Designing a minibinder against Halomonas glutaredoxin 1

This site on glutaredoxin 1 from Halomonas posed a mixed chemical problem: a binder had to satisfy the backbone hydrogen bonds of an open strand edge while covering aromatic and aliphatic side chains interspersed with charged ones. All structures and binding outcomes here were predicted by computer, not measured.

Target sequence: MLLAKASQLRHNGRNFLLKAYYFKGALPMFVVIFGRMSCPFCVRAKQLADHLESTGKIEGYRYVDMPTEGVTKEDIAKTAGKPIHTVPQIFVDQQHIGGFTEFDHYVRNKQLLAS

Starting binder sequence: QSEFDKLFRVEIILKVPGGVVKESFTLSMKAFKNLPGLVEELKKRLADYFLEKVSKVDFEKMSKEEAEKLAEKIKRKMKEIYEDKQVEATLAQ

Structure prediction before any mutation:
Amino acid sequence: MLLAKASQLRHNGRNFLLKAYYFKGALPMFVVIFGRMSCPFCVRAKQLADHLESTGKIEGYRYVDMPTEGVTKEDIAKTAGKPIHTVPQIFVDQQHIGGFTEFDHYVRNKQLLAS
Amino acid sequence: QSEFDKLFRVEIILKVPGGVVKESFTLSMKAFKNLPGLVEELKKRLADYFLEKVSKVDFEKMSKEEAEKLAEKIKRKMKEIYEDKQVEATLAQ
């Protein structure tokens, strides 16, 4: 009897379900960081984004290691609309924020470090 | 005033003898507007992942701990797809 019920659930995919739906909520942010792990400010930018994610202040982040992923400063300059000479370079919701100093300032202006 | 107030959630539900395991992955509707093809890519890459990994699973023999690990792997795969699209969109603008 129990085996028959489990078999029926599995037969119809009842053991595994994906439900997708819309709901109201606060607008989250997504952070993209371009850099190199040998760069101290790049490490700091990653640590800041990791903290924001862990405290639920951003939706998530992606750290892009430029050498490993084949991304150049020229690639970033094209999408930023200005020359890029340093790393890290941080984007929030696809908007170019700048380097670590600008990112730190952006985060503080949005009061994301409170508590 | 121009903030997005809609979120999209995918719930992953696994039913095994040890109980029900739930995980979720949530993203903003702003992501869908700024990431063309995200929904289609999520459907496609998740369907491929499920056919390769989940179709081989005997849920009747799966422990609750194993179900929790599988649900976390599925969530991680969704995050990977989403993060890849975010980088792609950032570089393409």
């Amino acid at each position: 009897m129990l085996l028959a019920k489990a078999s029926q659930l599995r037969h119809n995919g009842r053991n595994f379900l994906l439900k997708a739906y819309y709901f109201k909520g606060a607008l989250p942010m997504f952070v993209v960081i371009f850099g190199r792990m040998s760069c101290p400010f790049c490490v700091r930018a990653k640590q800041l984004a990791d903290h924001l994610e862990s405290t639920g202040k951003i939706e998530g982040y992606r750290y892009v290691d430029m050498p490993t992923e084949g991304v150049t400063k020229e690639d970033i300059a094209k999408t930023a609309g200005k020359p890029i000479h340093t790393v890290p370079q941080i984007f929030v919701d696809q908007q170019h924020i700048g380097g670590f100093t600008e990112f730190d300032h952006y985060v503080r202006n949005k009061q994301l470090l409170a508590s | 005033q121009s903030e997005f107030d809609k979120l999209f959630r995918v719930e992953i539900i696994l039913k095994v003898p040890g109980g029900v395991v739930k995980e979720s992955f949530t993203l903003s509707m702003k992501a869908f507007k700024n990431l063309p093809g995200l929904v289609e890519e999520l459907k496609k890459r998740l369907a491929d992942y499920f056919l390769e990994k989940v179709s081989k699973v005997d849920f009747e023999k799966m422990s609750k701990e194993e179900a929790e690990k599988l649900a976390e792997k599925i969530k991680r795969k969704m995050k990977e797809i989403y993060e890849d699209k975010q980088v792609e969109a950032t570089l393409a603008q």

In the starting design, binder residues 7 to 15, mostly in the first strand, paired backbone to backbone with target Phe23, Tyr21, Lys19, Leu17 and Asn15. The binder's first helix reached target Phe16, and its second helix lay across target Phe30, Phe34 and Phe91. Each step made two substitutions in the best design so far, and they were carried forward only if the prediction improved.

Step 1. The binder carrying Val10 to Asp and Gln93 to Thr fell far short of the starting design in predicted binding. Val10, in the first strand, had rested against target Leu18, and the terminal Gln93 had hydrogen-bonded to target Thr79 and Gln94. The variant could not be placed reliably on the target. A carboxylate would probably be costly to bury beside a leucine, and aspartate also suits strands poorly.

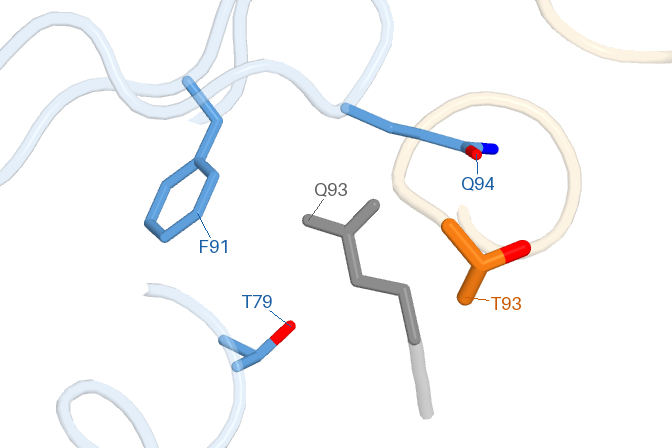
Gln93 to Thr, laid onto the earlier pose near target Thr79, Phe91 and Gln94, with the old side chain gray, the new one orange and target residues blue. In every panel, a dashed line is a polar contact in that particular model; only those that persist from model to model count as bonds in the text.

Step 2. The predicted consequence of Glu3 to Asn and Leu27 to Pro was greatly weakened binding, and no dependable pose emerged. Binder Glu3, in a loop, had made no lasting target contact, while Leu27, in the second strand, had only grazed target Glu59. Proline lacks a backbone amide hydrogen and may have disrupted the binder's own strand.

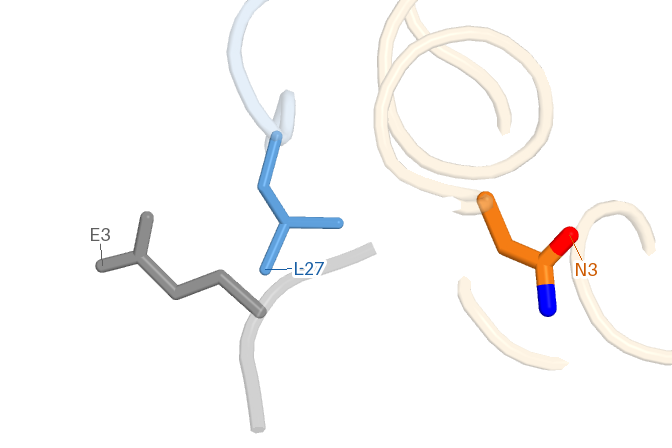
Glu3 to Asn, laid onto the earlier pose near target Leu27.

Step 3. With Leu27 to Ile and Phe59 to Tyr, the binder was expected to grip the target about as tightly as before. Ile27 made a backbone hydrogen bond with target Glu59. Loop residue Phe59 had lain against target Asn15 and Phe16; the tyrosine kept Phe16, reached Asn12 and Arg14, and hydrogen-bonded to His11. The added contacts brought no clear advantage, and the starting design stayed.

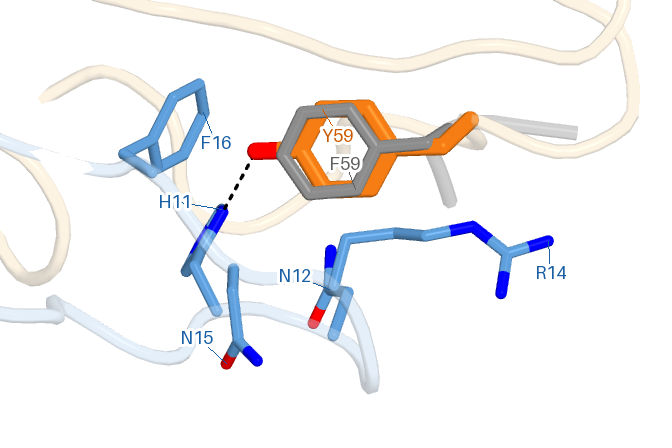
Phe59 to Tyr beside target His11, Asn12, Arg14, Asn15 and Phe16.

Step 4. The binder carrying Thr90 to Ser and Leu91 to Phe was predicted to underperform the starting design by a wide margin. In the second helix, Thr90 had touched target Phe34 and Phe91, and Leu91 had touched target Phe34 and Val71. The variant's placement was uncertain. Losing a methyl group at one position, adding a bulky ring at the next, or both could have spoiled the fit.

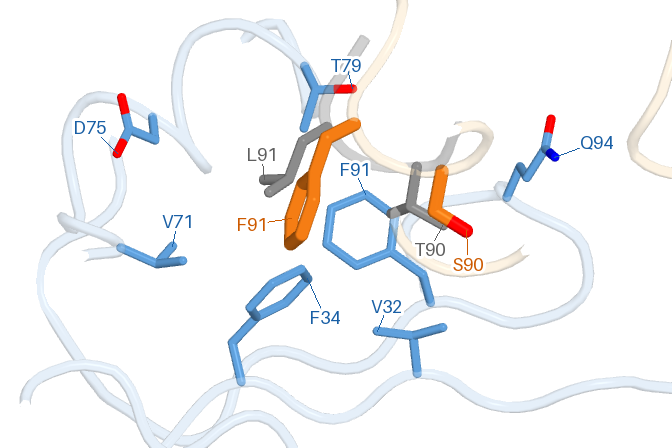
Thr90 to Ser and Leu91 to Phe, laid onto the earlier pose near target Phe34, Val71 and Phe91.

Step 5. Glu83 to Arg and Thr90 to Val resulted in stronger predicted binding, and both were kept. Arg83, in the second helix, still lay against target Phe30 and Arg62 but added a salt bridge to target Glu53. Val90 retained the backbone hydrogen bond to target Thr79 and extended its packing from Phe34 and Phe91 to Val32 and Gln94. Exchanging a hydroxyl for a methyl plausibly suited this largely nonpolar patch, though either substitution could have supplied the gain.

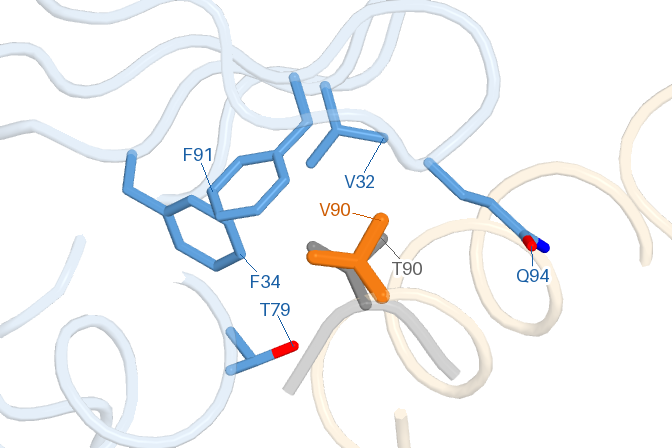
Thr90 to Val among target Val32, Phe34, Thr79, Phe91 and Gln94.

Step 6. The form with Thr26 to Trp and Lys44 to Met was modelled as holding the target about as tightly as the best design so far, and was set aside. In the second strand, Trp26 met target Phe23 as threonine had, while binder Leu7 lost its packing on target Phe23 and Gly25. The larger ring may simply have traded contacts. Position 44, in the first helix, stayed off the interface.

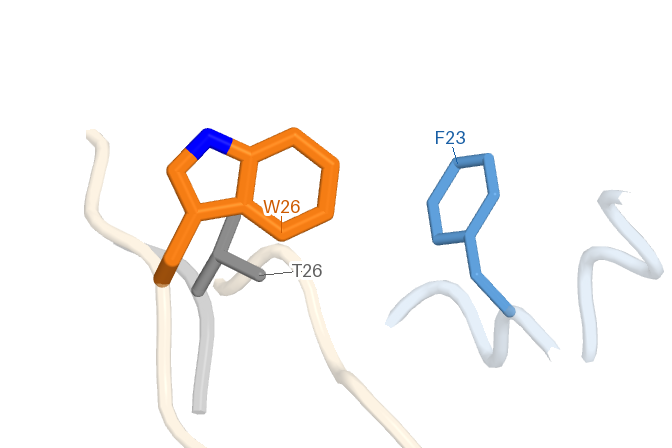
Thr26 to Trp beside target Phe23.

Step 7. The binder carrying Leu7 to Pro and Arg9 to Lys far outperformed the best design so far in predicted binding, and replaced it. Pro7, in the loop before the first strand, kept the backbone hydrogen bond to target Phe23 and the packing on Phe23 and Gly25, exchanging target Leu27 for Ala26. Lys9 reproduced arginine's contacts with target Tyr21 and Phe23. Elsewhere, contacts came and went, with binder Ala89 gaining a backbone hydrogen bond to target Gln94. Proline may have stiffened the entry to the paired strand, but its share was not isolated.

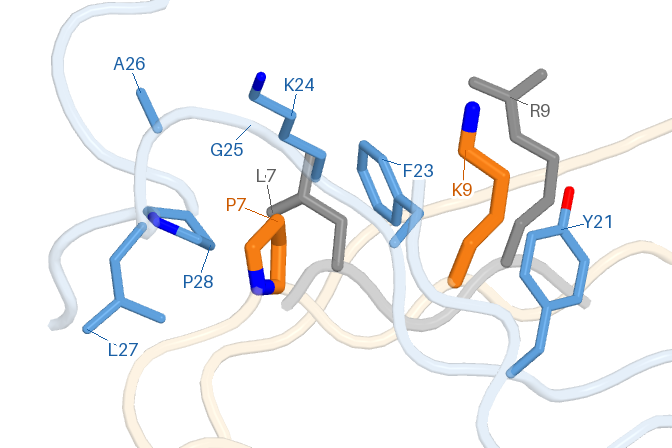
Leu7 to Pro and Arg9 to Lys along target Tyr21, Phe23, Gly25, Ala26 and Leu27.

Step 8. The computed effect of Lys9 to Arg and Val90 to Ala was weakened binding. Restoring arginine left that position's contacts unchanged. Ala90 still touched target Phe34 and bonded to Thr79, but no longer reached Val32, Phe91 or Gln94, and binder Ala89 and Gln93 lost their hydrogen bonds to the target. An underfilled patch seemed the likelier cause, although position 9 could have contributed.

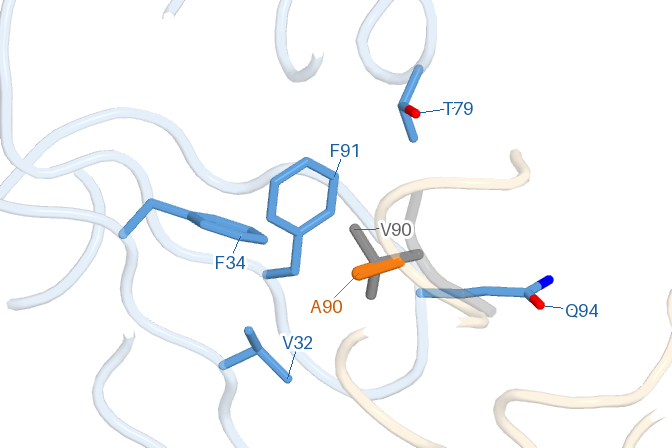
Val90 to Ala among target Val32, Phe34, Thr79, Phe91 and Gln94.

Step 9. With Glu3 to Ile and Val90 to Gly, the binder was predicted to grip far less tightly. Ile3 lay against target Tyr22, as glutamate by now did. Gly90 kept only the backbone hydrogen bond to target Thr79, and the bonds from binder Ala89 and Gln93 again disappeared. Glycine offers no side chain and tends to loosen helices, which could explain the loss, though removing the charge at position 3 may also have mattered.

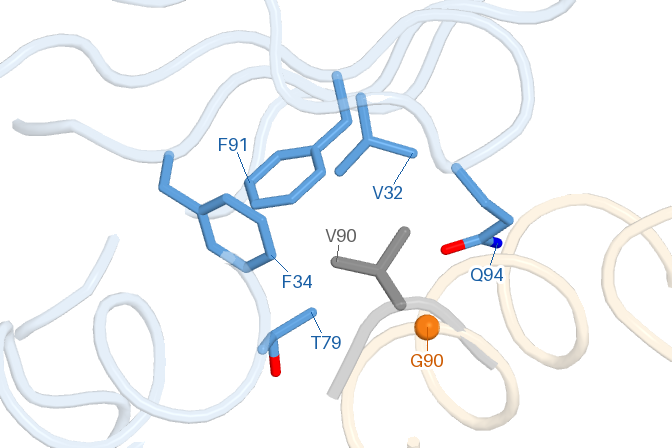
Val90 to Gly among target Val32, Phe34, Thr79, Phe91 and Gln94.

Step 10. The binder carrying Lys43 to Arg and Gln93 to Thr roughly matched the best design so far in predicted binding, and was not kept. In the first helix, Lys43 had brushed target Tyr22, whereas arginine hydrogen-bonded to the backbone of target Gln8. Thr93 bonded to target Gln94 but gave up Thr79. Its tolerance here pointed to Val10 to Asp as the main problem in step 1.

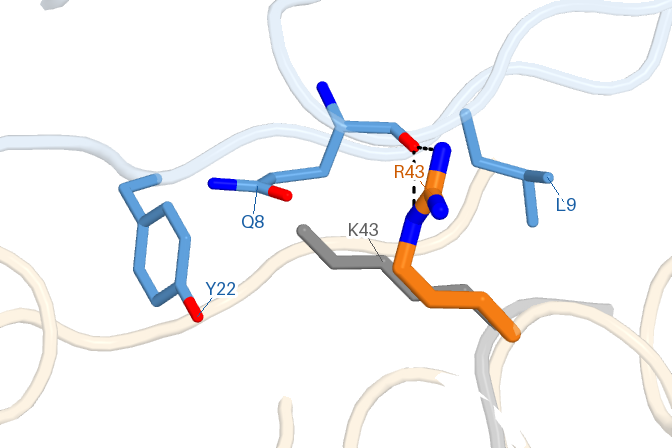
Lys43 to Arg near target Gln8, Leu9 and Tyr22.

Step 11. Glu3 to Val and Ala89 to Asn led to much weaker predicted binding. Val3 preserved the contact with target Tyr22. In the second helix, Asn89 lost alanine's backbone hydrogen bond to target Gln94, although binder Gln86 gained a bond to that residue. These small shifts did not explain so large a drop.

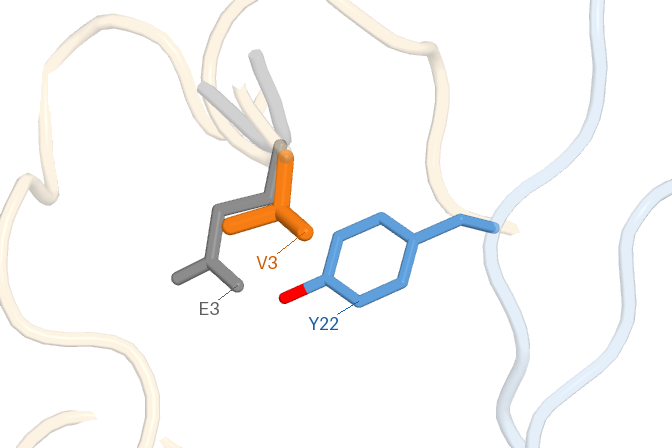
Glu3 to Val beside target Tyr22.

Step 12. The form with Ser28 to Val and Val54 to Phe was expected to hold the target far less tightly. Loop residue Ser28 had touched target Leu27 and Pro28, and valine spread across target Pro28, Met29, Phe30 and Glu59. In the first helix, Val54 had packed against target Phe16, but phenylalanine found no stable contact. The ring may not have fitted there, or the altered loop may have been strained.

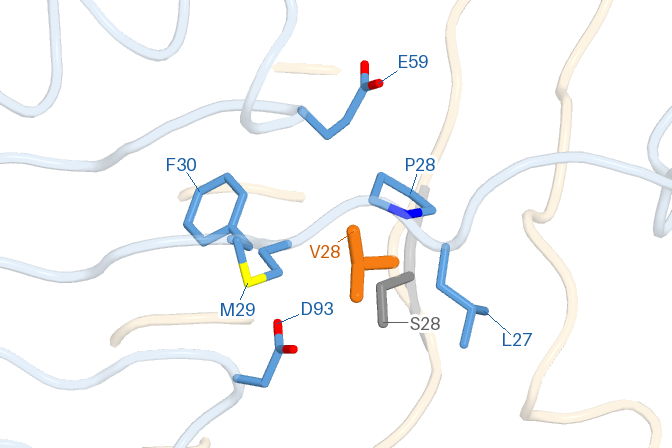
Ser28 to Val near target Leu27, Pro28, Met29, Phe30 and Glu59.

Step 13. The binder carrying Pro7 to Ala and Leu51 to Asp fell far behind the best design so far in modelled binding. Ala7 kept the backbone bond to target Phe23 but left Gly25 and Ala26 for Leu27. In the first helix, Leu51 had skimmed target Phe16, and aspartate instead skimmed His11. A more flexible loop and a charge introduced near nonpolar groups were both plausible costs.

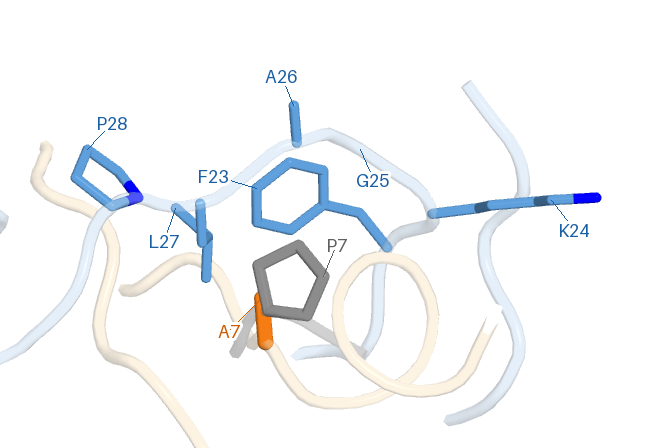
Pro7 to Ala along target Phe23, Gly25, Ala26 and Leu27.

Step 14. The predicted consequence of Val39 to Arg and Lys43 to Ile was strengthened binding, and both first-helix substitutions were carried forward. Val39 had lacked a steady partner, and arginine only just reached target Ala6. Ile43 exchanged lysine's marginal contact with target Tyr22 for packing against target Leu9, which binder Ala47 now also touched. This small hydrophobic cluster was a reasonable explanation, though Arg39 may have helped.

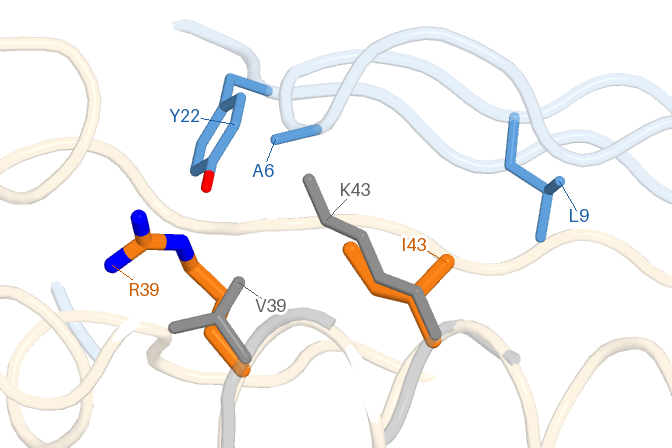
Val39 to Arg and Lys43 to Ile near target Ala6, Leu9 and Tyr22.

Step 15. With Gln86 to Met and Val90 to Leu, the binder's computed grip was far looser. Met86, in the second helix, added target Val32 and Gln94 to glutamine's contact with Phe30. Leu90 kept valine's partners and added packing on target Thr79 and Gln94. The binder also sat differently, suggesting that the extra contacts came at the price of displacing it.

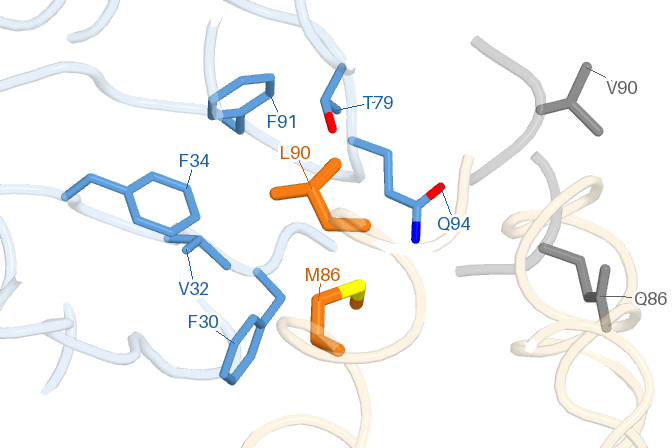
Gln86 to Met and Val90 to Leu near target Phe30, Val32, Phe34 and Phe91, with the old binder laid onto the new pose.

Step 16. The binder carrying Asp5 to Ser and Glu60 to Lys was about level with the best design so far in predicted binding, and was not adopted. Ser5 grazed target Leu27 as aspartate had, and Lys60 lost glutamate's faint contact with target Asn15. Both loop positions were peripheral, which probably explained why changing their charges did little.

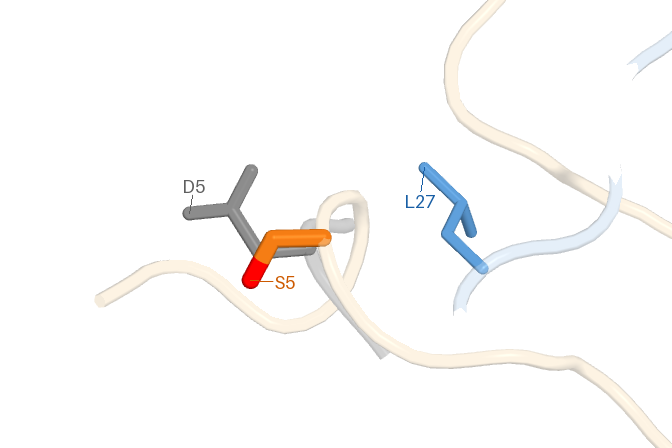
Asp5 to Ser beside target Leu27.

Step 17. Phe59 to Leu and Glu60 to Gln left predicted binding essentially preserved, and neither was kept. Leu59 covered target Asn15 and Phe16 as phenylalanine had, so an aromatic ring seemed unnecessary in this loop. Gln60 gained a hydrogen bond to target Asn15 while binder Lys15 lost one, possibly an even exchange.

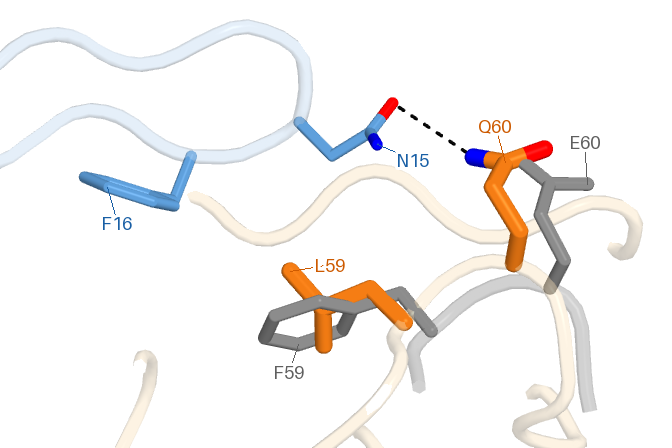
Phe59 to Leu and Glu60 to Gln beside target Asn15 and Phe16.

The best design overall came from step 14 and was predicted to bind far better than the start, with a confidently modelled interface. It carried Leu7 to Pro, Arg9 to Lys, Val39 to Arg, Lys43 to Ile, Glu83 to Arg and Thr90 to Val.

Final binder sequence: QSEFDKPFKVEIILKVPGGVVKESFTLSMKAFKNLPGLREELIKRLADYFLEKVSKVDFEKMSKEEAEKLAEKIKRKMKEIYRDKQVEAVLAQ

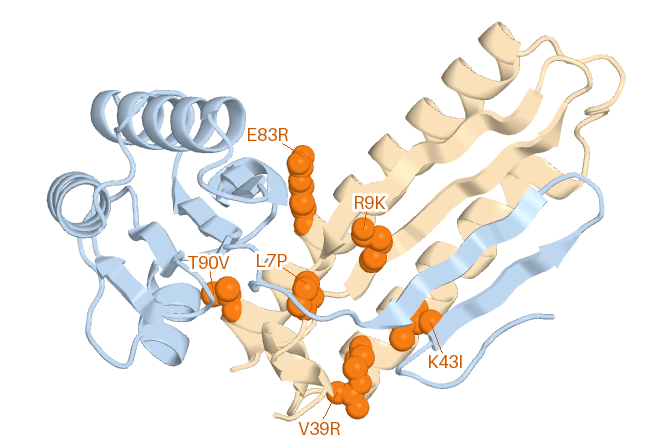
The whole final complex, with the target pale blue, the binder pale orange and the side chains that differ from the start as orange spheres.

The predictions favored a binder that paired its backbone at positions 7, 9, 11, 13 and 15 with the target's strand edge, with proline at 7 and lysine at 9. They favored nonpolar side chains along the first helix: Ile43, introduced with Arg39, and Ala47 against target Leu9, and Phe50 and Val54 against target Phe16. On the second helix, the preferred arrangement set binder Arg83 and Asp84 opposite target Glu53 and Arg62, with Val87, Val90 and Leu91 around target Phe34. Position 90 appeared to need a compact, branched, nonpolar side chain, since valine accompanied a gain while serine, alanine, glycine and leucine accompanied losses.

Because substitutions came in pairs, individual preferences remained inferences. The predictions argued against aspartate at binder positions 10 and 51, proline within the second strand, and added bulk at 54 or 91. Every replacement of binder Glu3 also accompanied a large loss, for reasons its contacts left unclear. Extra hydrogen bonds at the rim earned little, and packing that fitted the existing pose fared better than broader contact that shifted it.